# Substitutions in a minibinder directed at Bathycoccaceae profilin

Target profilin sequence: MSGWDAMIESLSVIAVPDGDAAALSACCIADHAGNVWGQSAQFPGFNADEARALMALFADPIERASEGITIGGSRYVFLNGGDDYGVVRGKRGAQHGVVIKKTKTAFVIGIHGDNLETRQVSAHVEQFGDYLASQGM

Starting 81-residue minibinder: DEPFIEFFERLVQRLIEKPNGSISIDELKEIVELNMELMEQFPGNYSGVDSRSFRRLLRRALELFKEKQEKRRERRRRRRR

Here is the predicted structure of the unmutated complex.
Amino acid sequence: MSGWDAMIESLSVIAVPDGDAAALSACCIADHAGNVWGQSAQFPGFNADEARALMALFADPIERASEGITIGGSRYVFLNGGDDYGVVRGKRGAQHGVVIKKTKTAFVIGIHGDNLETRQVSAHVEQFGDYLASQGM
Amino acid sequence: DEPFIEFFERLVQRLIEKPNGSISIDELKEIVELNMELMEQFPGNYSGVDSRSFRRLLRRALELFKEKQEKRRERRRRRRR
């Protein structure tokens, strides 16, 4: 088992109110070129074209917003974010959301369903990215 | 950091300005409504924004979108005369 597998296990599960835990639908840690370092079993994929578009979205979210966010071939409506925030957030229909935290070297990607609010996912994914940043990443 | 209201105004303005067919009024409404839902989830990052101010901004944004589309239709009709 790679060290990234253990990190993915930790990323996949979020503490929620009342001492419970909830699971992301899928998650991934990748570099900015789209090379996946680790991913959950149900993660739909991430490639170089998607990473390139995601980098462009982070750099100029106002200009790129109408293009949305594409992860694993699935398109999410871009809602907010960018390099000034270190995160981007998107939705696909009423039930699916994505939160992506960007560090100096990585994207931390969390995909969720209706069992989680985007705020809960965002707090968790961003904290994970902050941890990676503390490790020089 | 830029307050969310200012970021959101810039976002909506750019979506309205984009060339033909890049966004519909229904798509603009969806983006605005989903952001309103998210803003209620993130009160610390968007402090000072109450629902009344945000709804006023939404109404203004939709009015500008409609005005821009109407002016584009008028310019096309005039060019075809």
């Amino acid at each position: 088992m790679s060290g990234w597998d253990a990190m993915i296990e930790s990323l996949s599960v979020i503490a929620v109110p009342d001492g419970d835990a909830a699971a992301l639908s899928a998650c991934c840690i990748a570099d900015h070129a789209g090379n996946v370092w680790g991913q959950s079993a149900q993660f739909p994929g991430f490639n170089a074209d998607e990473a390139r578009a995601l980098m462009a979205l982070f750099a100029d979210p106002i200009e790129r917003a109408s293009e949305g966010i594409t992860i694993g071939g699935s398109r999410y409506v871009f809602l907010n974010g960018g390099d000034d925030y270190g995160v981007v957030r998107g939705k696909r229909g009423a039930q699916h959301g994505v939160v992506i935290k960007k560090t100096k070297t990585a994207f931390v990607i969390g995909i969720h369903g209706d069992n989680l609010e985007t705020r809960q996912v965002s707090a968790h994914v961003e904290q994970f990215g902050d941890y990676l940043a503390s490790q020089g990443m | 950091d830029e307050p969310f209201i200012e970021f959101f105004e810039r976002l909506v303005q750019r979506l309205i300005e984009k060339p033909n067919g890049s966004i519909s009024i229904d798509e603009l409404k969806e983006i605005v409504e989903l952001n309103m839902e998210l803003m209620e989830q993130f009160p610390g990052n968007y402090s000072g924004v109450d629902s009344r101010s945000f709804r006023r901004l939404l109404r203004r944004a939709l009015e500008l979108f409609k005005e821009k589309q109407e002016k584009r239709r008028e310019r096309r009709r005039r060019r075809r005369r």

The site on profilin comprises a helical stretch from Pro61 to Glu67, strands bearing Arg75, Val77 to Asn80, Arg89 and Lys91, nearby loops, and Arg119 on another helix. All structures and binding effects described here are computed, not measured. Each round modifies the incumbent, the best design so far.

## Round 1: glutamate 30 to isoleucine

Glu30, on the binder's second helix, grazes target Val77. Predicted binding after the change to isoleucine is on par with that of the incumbent, which stays. Ile30 only brushes target Leu79, while binder Asn35 and Leu38 stop packing against it. The position seems peripheral.

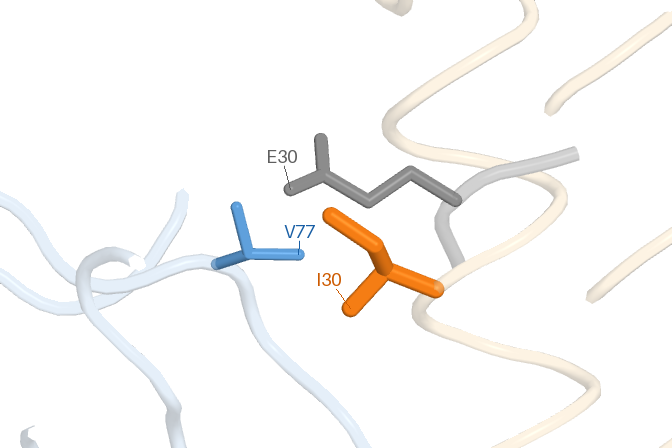
Glutamate 30 (gray) to isoleucine (orange), beside target Val77 (blue). Throughout, dashed lines are the polar contacts of just the one model drawn; the discussion ignores those that don't recur across predictions.

## Round 2: arginine 10 to leucine

Arg10, on the binder's first helix, rests against target Ile62. Leucine takes its place, and predicted affinity falls. No reliable binding arrangement emerges to explain why, though leucine may lack arginine's reach.

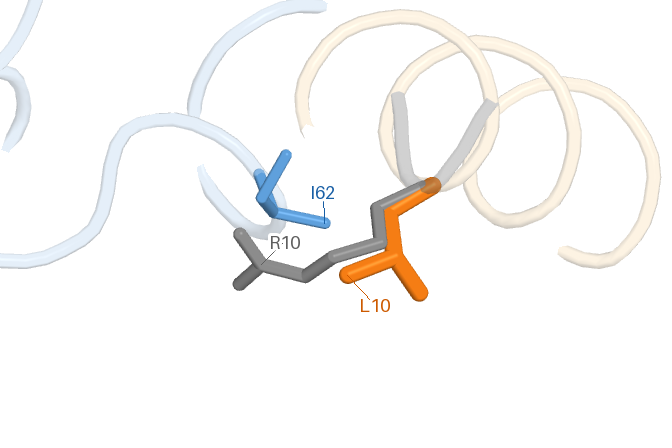
Arginine 10 to leucine, beside target Ile62.

## Round 3: asparagine 35 to tyrosine, methionine 39 to histidine, phenylalanine 42 to aspartate

Binder Asn35 hydrogen-bonds to target Asn80 and the Leu79 backbone, Met39 has no steady contact, and Phe42 lies against target Arg119 and Ser122. With all three replaced, the modelled complex seems far more loosely bound. Its geometry is uncertain, and no single substitution can be blamed.

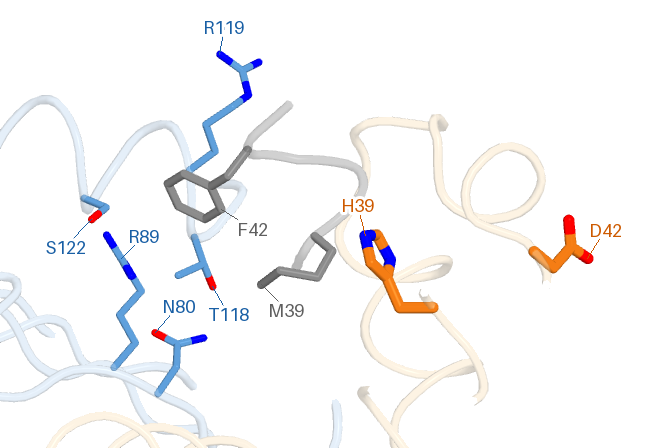
Phenylalanine 42 to aspartate and methionine 39 to histidine, overlaid on the earlier pose near target Asn80, Arg89, Arg119 and Ser122.

## Round 4: aspartate 1 to glutamine, glutamate 2 to leucine, arginine 14 to methionine

Binder Asp1 has no steady partner, Glu2 skims target Tyr85, and Arg14 meets target Ile62 and forms a salt bridge with Glu63. With these substitutions applied, binding is predicted to be greatly reduced. The binder cannot be placed reliably, leaving the cause unresolved.

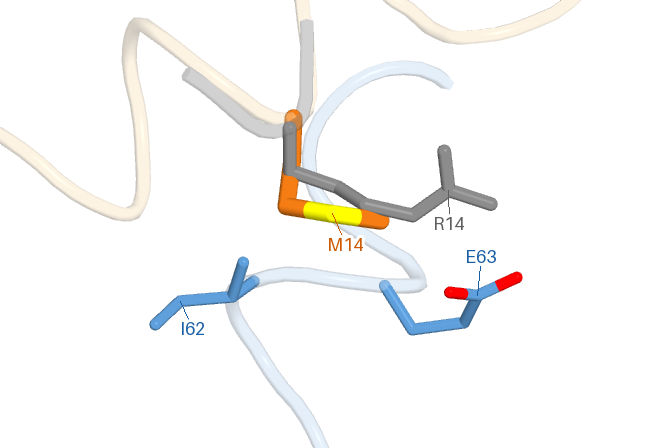
Arginine 14 to methionine, beside target Ile62 and Glu63.

## Round 5: asparagine 35 to leucine

Binder Asn35 packs against target Leu79 and hydrogen-bonds to its backbone and to Asn80. Predicted binding after the change to leucine is far worse than the incumbent's, with no dependable pose. Leucine is similar in size but lacks the amide, so the hydrogen bonds probably matter, a reading that also fits round 3.

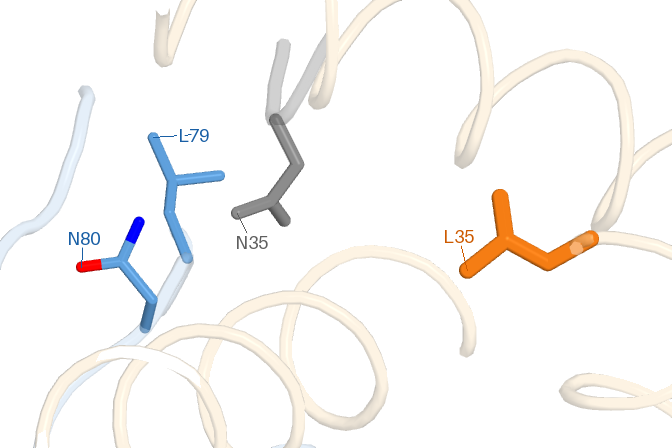
Asparagine 35 to leucine, overlaid on the earlier pose beside target Leu79 and Asn80.

## Round 6: phenylalanine 7 to tyrosine, leucine 15 to glutamate, glutamate 30 to histidine

Binder Phe7 nestles among target Ile62, Phe78, Asn80 and Tyr85, while binder Leu15 meets target Ser66 and Glu30 grazes target Val77. All three change, and predicted affinity falls steeply. The pose is unresolved. Burying a hydroxyl or a charge could be costly, but the effects cannot be separated.

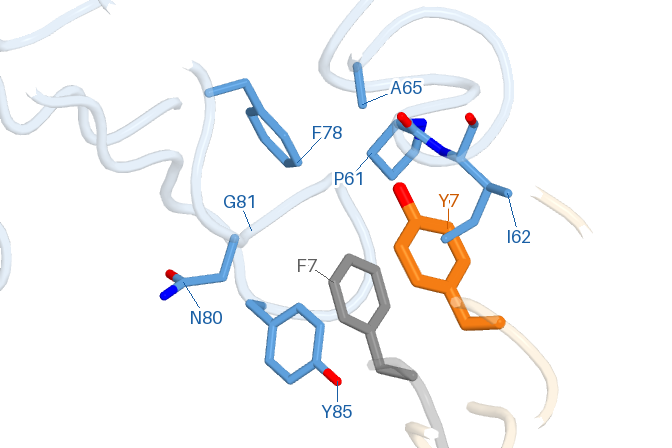
Phenylalanine 7 to tyrosine, overlaid on the earlier pose among target Ile62, Phe78, Asn80 and Tyr85.

## Round 7: leucine 15 to phenylalanine, lysine 18 to arginine, tyrosine 46 to tryptophan

Binder Leu15 touches target Ser66, Lys18 holds target Glu63 by a salt bridge and a hydrogen bond to its backbone, and Tyr46 brushes target Asn80. With the three substitutions, the modelled complex seems more loosely bound. Each replacement is bulkier, but without a trustworthy pose crowding remains conjecture.

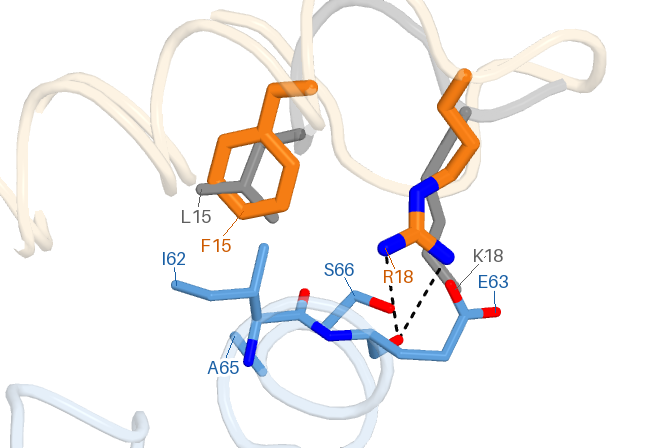
Lysine 18 to arginine and leucine 15 to phenylalanine, near target Glu63 and Ser66.

## Round 8: glutamine 41 to methionine

Gln41, ending the binder's second helix, packs against and hydrogen-bonds to target Arg119. With methionine there, binding is predicted to be reduced. Met41 lies against target Glu117 and Arg119 without those hydrogen bonds, which may explain the loss. Binder Lys18 also trades packing against target Glu63 for a hydrogen bond to Ser66.

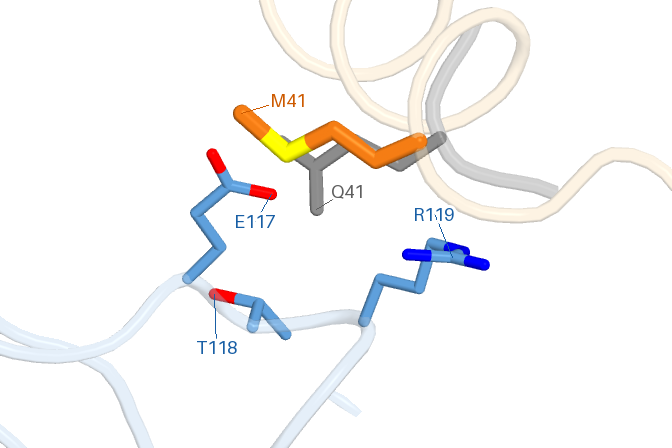
Glutamine 41 to methionine, beside target Glu117, Thr118 and Arg119.

## Round 9: arginine 14 to asparagine, lysine 18 to arginine, leucine 38 to tyrosine

Binder Arg14 and Lys18 both pair with target Glu63, and binder Leu38 touches target Leu79 and Thr118. Predicted binding after these substitutions is worse than the incumbent's. Asn14 rests on target Ile62, Arg18 hydrogen-bonds to target Ser66 and the Glu63 backbone, and Tyr38 to target Arg89. Both salt bridges disappear, perhaps outweighing the gains.

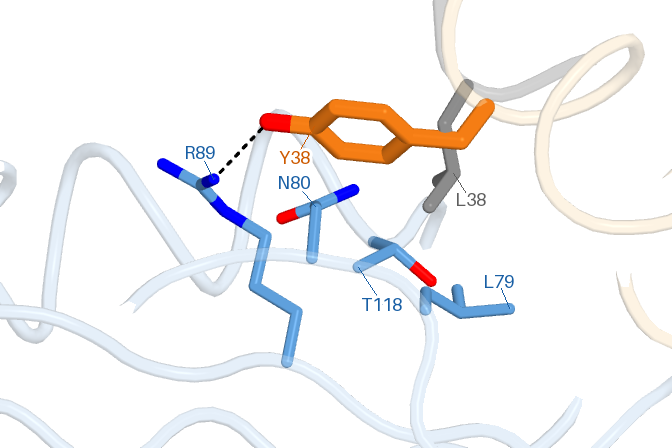
Leucine 38 to tyrosine, near target Leu79, Arg89 and Thr118.

## Round 10: arginine 14 to asparagine

Binder Arg14, the partner of target Ile62 and Glu63, now changes alone. Predicted affinity holds steady, and the incumbent stays. Asn14 keeps the Ile62 contact without the salt bridge, which thus appears dispensable. The loss in round 9 presumably involves the other substitutions, alone or in combination with this one.

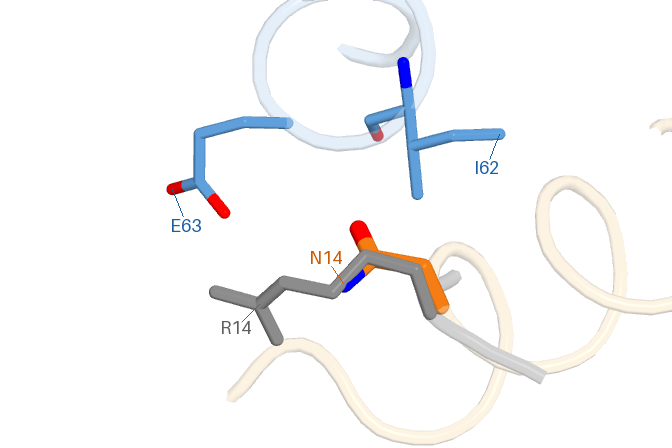
Arginine 14 to asparagine, beside target Ile62 and Glu63.

## Round 11: leucine 34 to glutamate, leucine 38 to tyrosine, phenylalanine 42 to aspartate

Binder Leu34 touches target Leu79 and Lys91, Leu38 touches target Leu79 and Thr118, and Phe42 touches target Arg119 and Ser122. With all three replaced, the modelled complex seems more tightly bound, and the variant becomes the incumbent.

Glu34 retains the Leu79 contact and forms a salt bridge with target Lys91. Tyr38 hydrogen-bonds to target Arg89 and packs against it and Arg119, which Asp42 only grazes. Acidic and polar groups plausibly suit this basic patch, although no substitution earns sole credit.

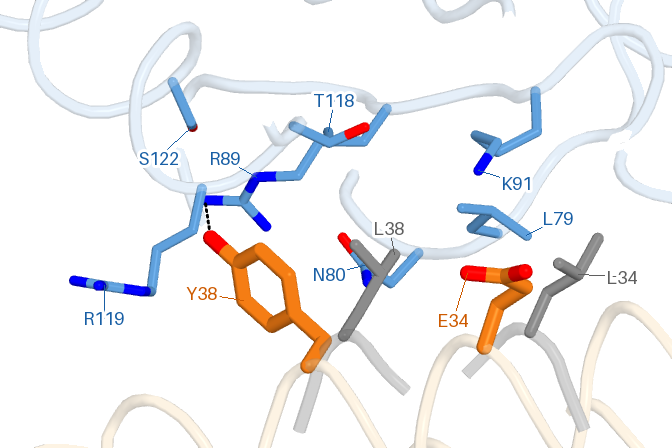
Leucine 38 to tyrosine and leucine 34 to glutamate, near target Leu79, Arg89, Lys91 and Arg119.

## Round 12: phenylalanine 54 to methionine

Phe54, on the binder's third helix, has no steady target contact. With methionine there, binding is expected to be maintained, and the incumbent stays. Met54 is equally disengaged, which probably explains the tolerance.

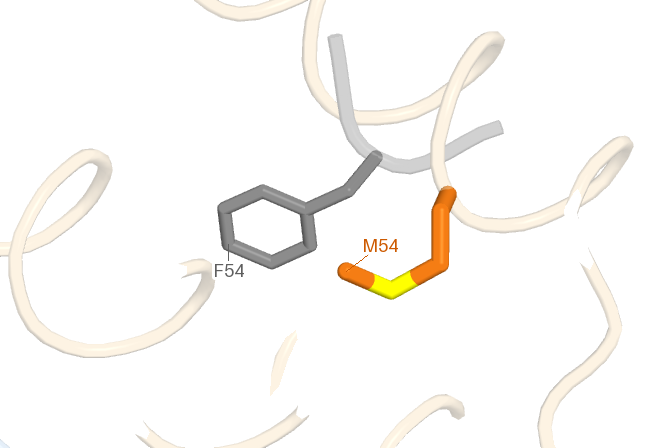
Phenylalanine 54 to methionine, with no target residue close enough to draw.

## Round 13: leucine 11 to arginine

Leu11, on the binder's first helix, sits against target Ile62 and Phe78. Predicted binding after the change to arginine is far worse than the incumbent's. No reliable pose remains, probably because this hydrophobic surface cannot accommodate a long, charged side chain.

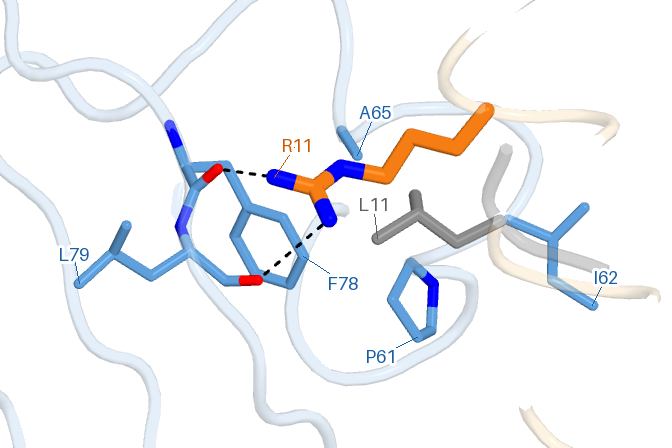
Leucine 11 to arginine, near target Ile62 and Phe78.

## Round 14: serine 22 to lysine

Ser22, in the loop between the binder's first two helices, only skims target Ser66. Lysine replaces it, and predicted affinity rises, giving a new incumbent.

Lys22 packs against Ser66 while its backbone hydrogen-bonds to target Arg75, and binder Asn20 gains a hydrogen bond to Ser66. Binder Lys18 loses its bonds to target Glu63, and Tyr38 its packing against target Arg119. The benefit may come from a better-seated loop rather than the added charge.

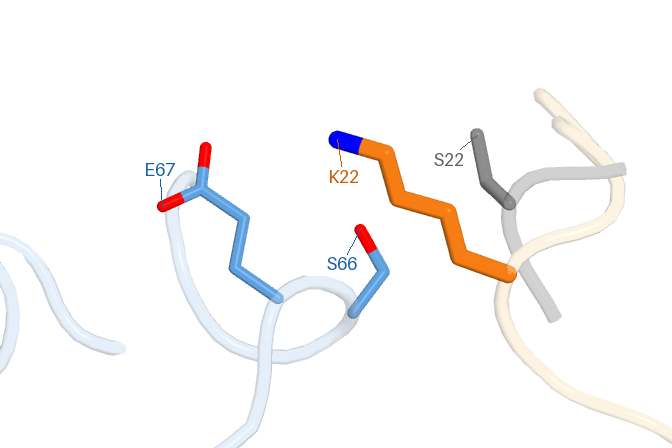
Serine 22 to lysine, beside target Ser66 and Glu67.

## Round 15: phenylalanine 7 to isoleucine, leucine 15 to glutamine, glutamine 41 to aspartate

Binder Phe7 contacts target Pro61, Ile62, Phe78, Asn80 and Tyr85. Binder Leu15 meets target Ser66, and Gln41 now only brushes target Arg119. With all three replaced, the modelled complex seems far more loosely bound and lacks a dependable pose. Losing the well-surrounded ring is a plausible cause, but is not isolated.

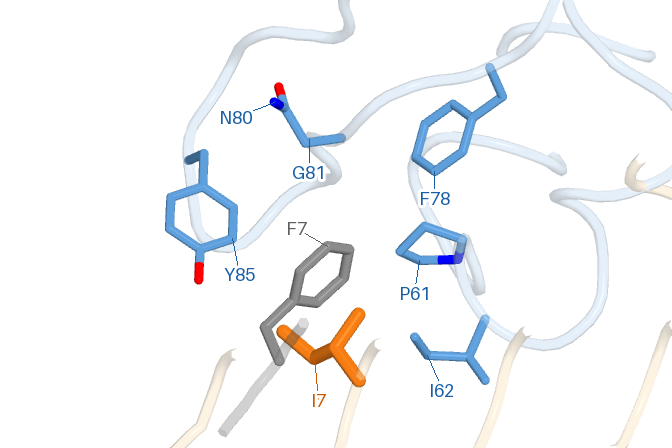
Phenylalanine 7 to isoleucine, overlaid on the earlier pose among target Pro61, Ile62, Phe78 and Tyr85.

## Round 16: glutamate 34 to alanine

Binder Glu34 rests on target Leu79 and pairs with Lys91. With alanine there, binding is predicted to be greatly reduced. Ala34 still touches Leu79, but the salt bridge is gone, as are the hydrogen bonds of binder Asn20 and Lys22. Reaching Lys91, as both leucine and glutamate do, therefore seems important.

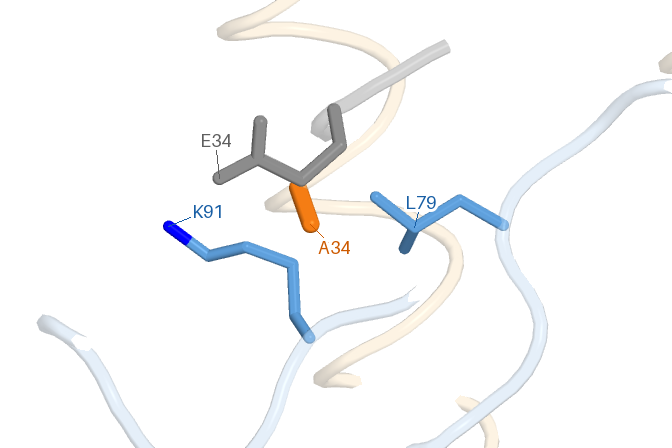
Glutamate 34 to alanine, beside target Leu79 and Lys91.

## Round 17: asparagine 20 to aspartate

Binder loop residue Asn20 hydrogen-bonds to target Ser66. Predicted binding after the change to aspartate is on par with that of the incumbent, which stays. Asp20 keeps the bond, presumably because either side chain can accept it.

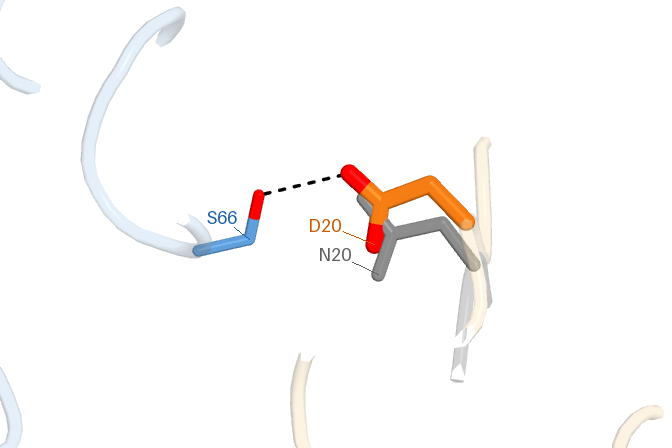
Asparagine 20 to aspartate, beside target Ser66.

## Round 18: leucine 58 to methionine

Leu58, on the binder's third helix, makes no steady target contact. Methionine replaces it, predicted affinity rises, and the substitution is kept. Met58 also stays off the target, while binder Leu15 gains contact with target Ala65 and Asn20 loses its bond to target Ser66. These contacts do not clearly explain the gain, which may reflect internal repacking.

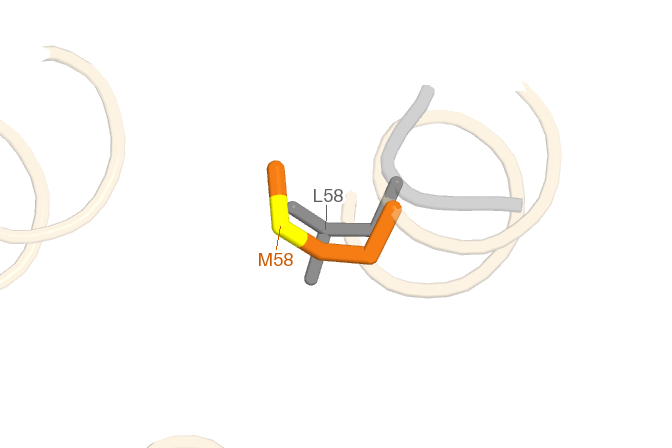
Leucine 58 to methionine, with no target residue close enough to draw.

## The final design

The best design overall carries serine 22 to lysine, leucine 34 to glutamate, leucine 38 to tyrosine, phenylalanine 42 to aspartate and leucine 58 to methionine. Its predicted binding is far better than that of the starting design, and its interface is modelled with confidence.

Final sequence: DEPFIEFFERLVQRLIEKPNGKISIDELKEIVEENMEYMEQDPGNYSGVDSRSFRRLMRRALELFKEKQEKRRERRRRRRR

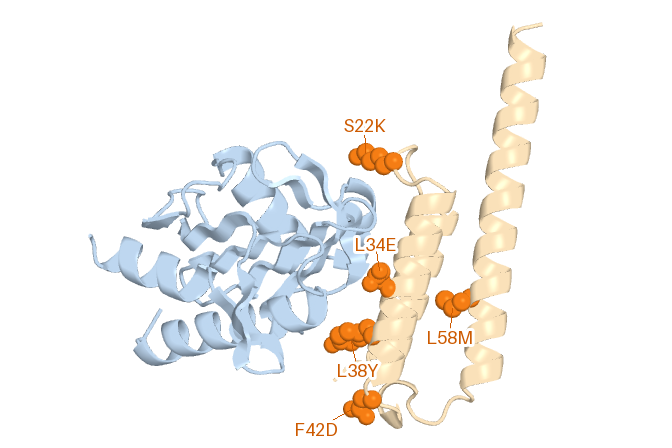
The final complex, with the target pale blue, the binder pale orange and the substituted side chains as orange spheres.

## What the predictions favor

On the binder's first helix, the predictions favor hydrophobic residues: Phe7 and Leu11 over target Ile62 and Phe78, and Leu15 against target Ala65 and Ser66. Of these, only Leu11 is tested alone. Arginine is preferred to leucine at position 10, whereas position 14 tolerates asparagine. In the following loop, Lys22 is favored against target Ser66 and Glu67.

The second helix meets the target's strands. Here the predictions favor glutamate at 34, pairing with target Lys91, and asparagine at 35, bonding to target Asn80 and the Leu79 backbone. Binder Glu27 pairs with target Arg75 and Ile31 covers target Val77, though neither is varied. Binder Tyr38 and Asp42 are not among the final steady contacts, so their value is uncertain. Away from the interface, methionine is favored at 58.

The changes to avoid are a bulky charged residue at 11, a short side chain at 34 and loss of the amide at 35, with weaker evidence against methionine at 41, replacing Phe7 or introducing arginine at 18.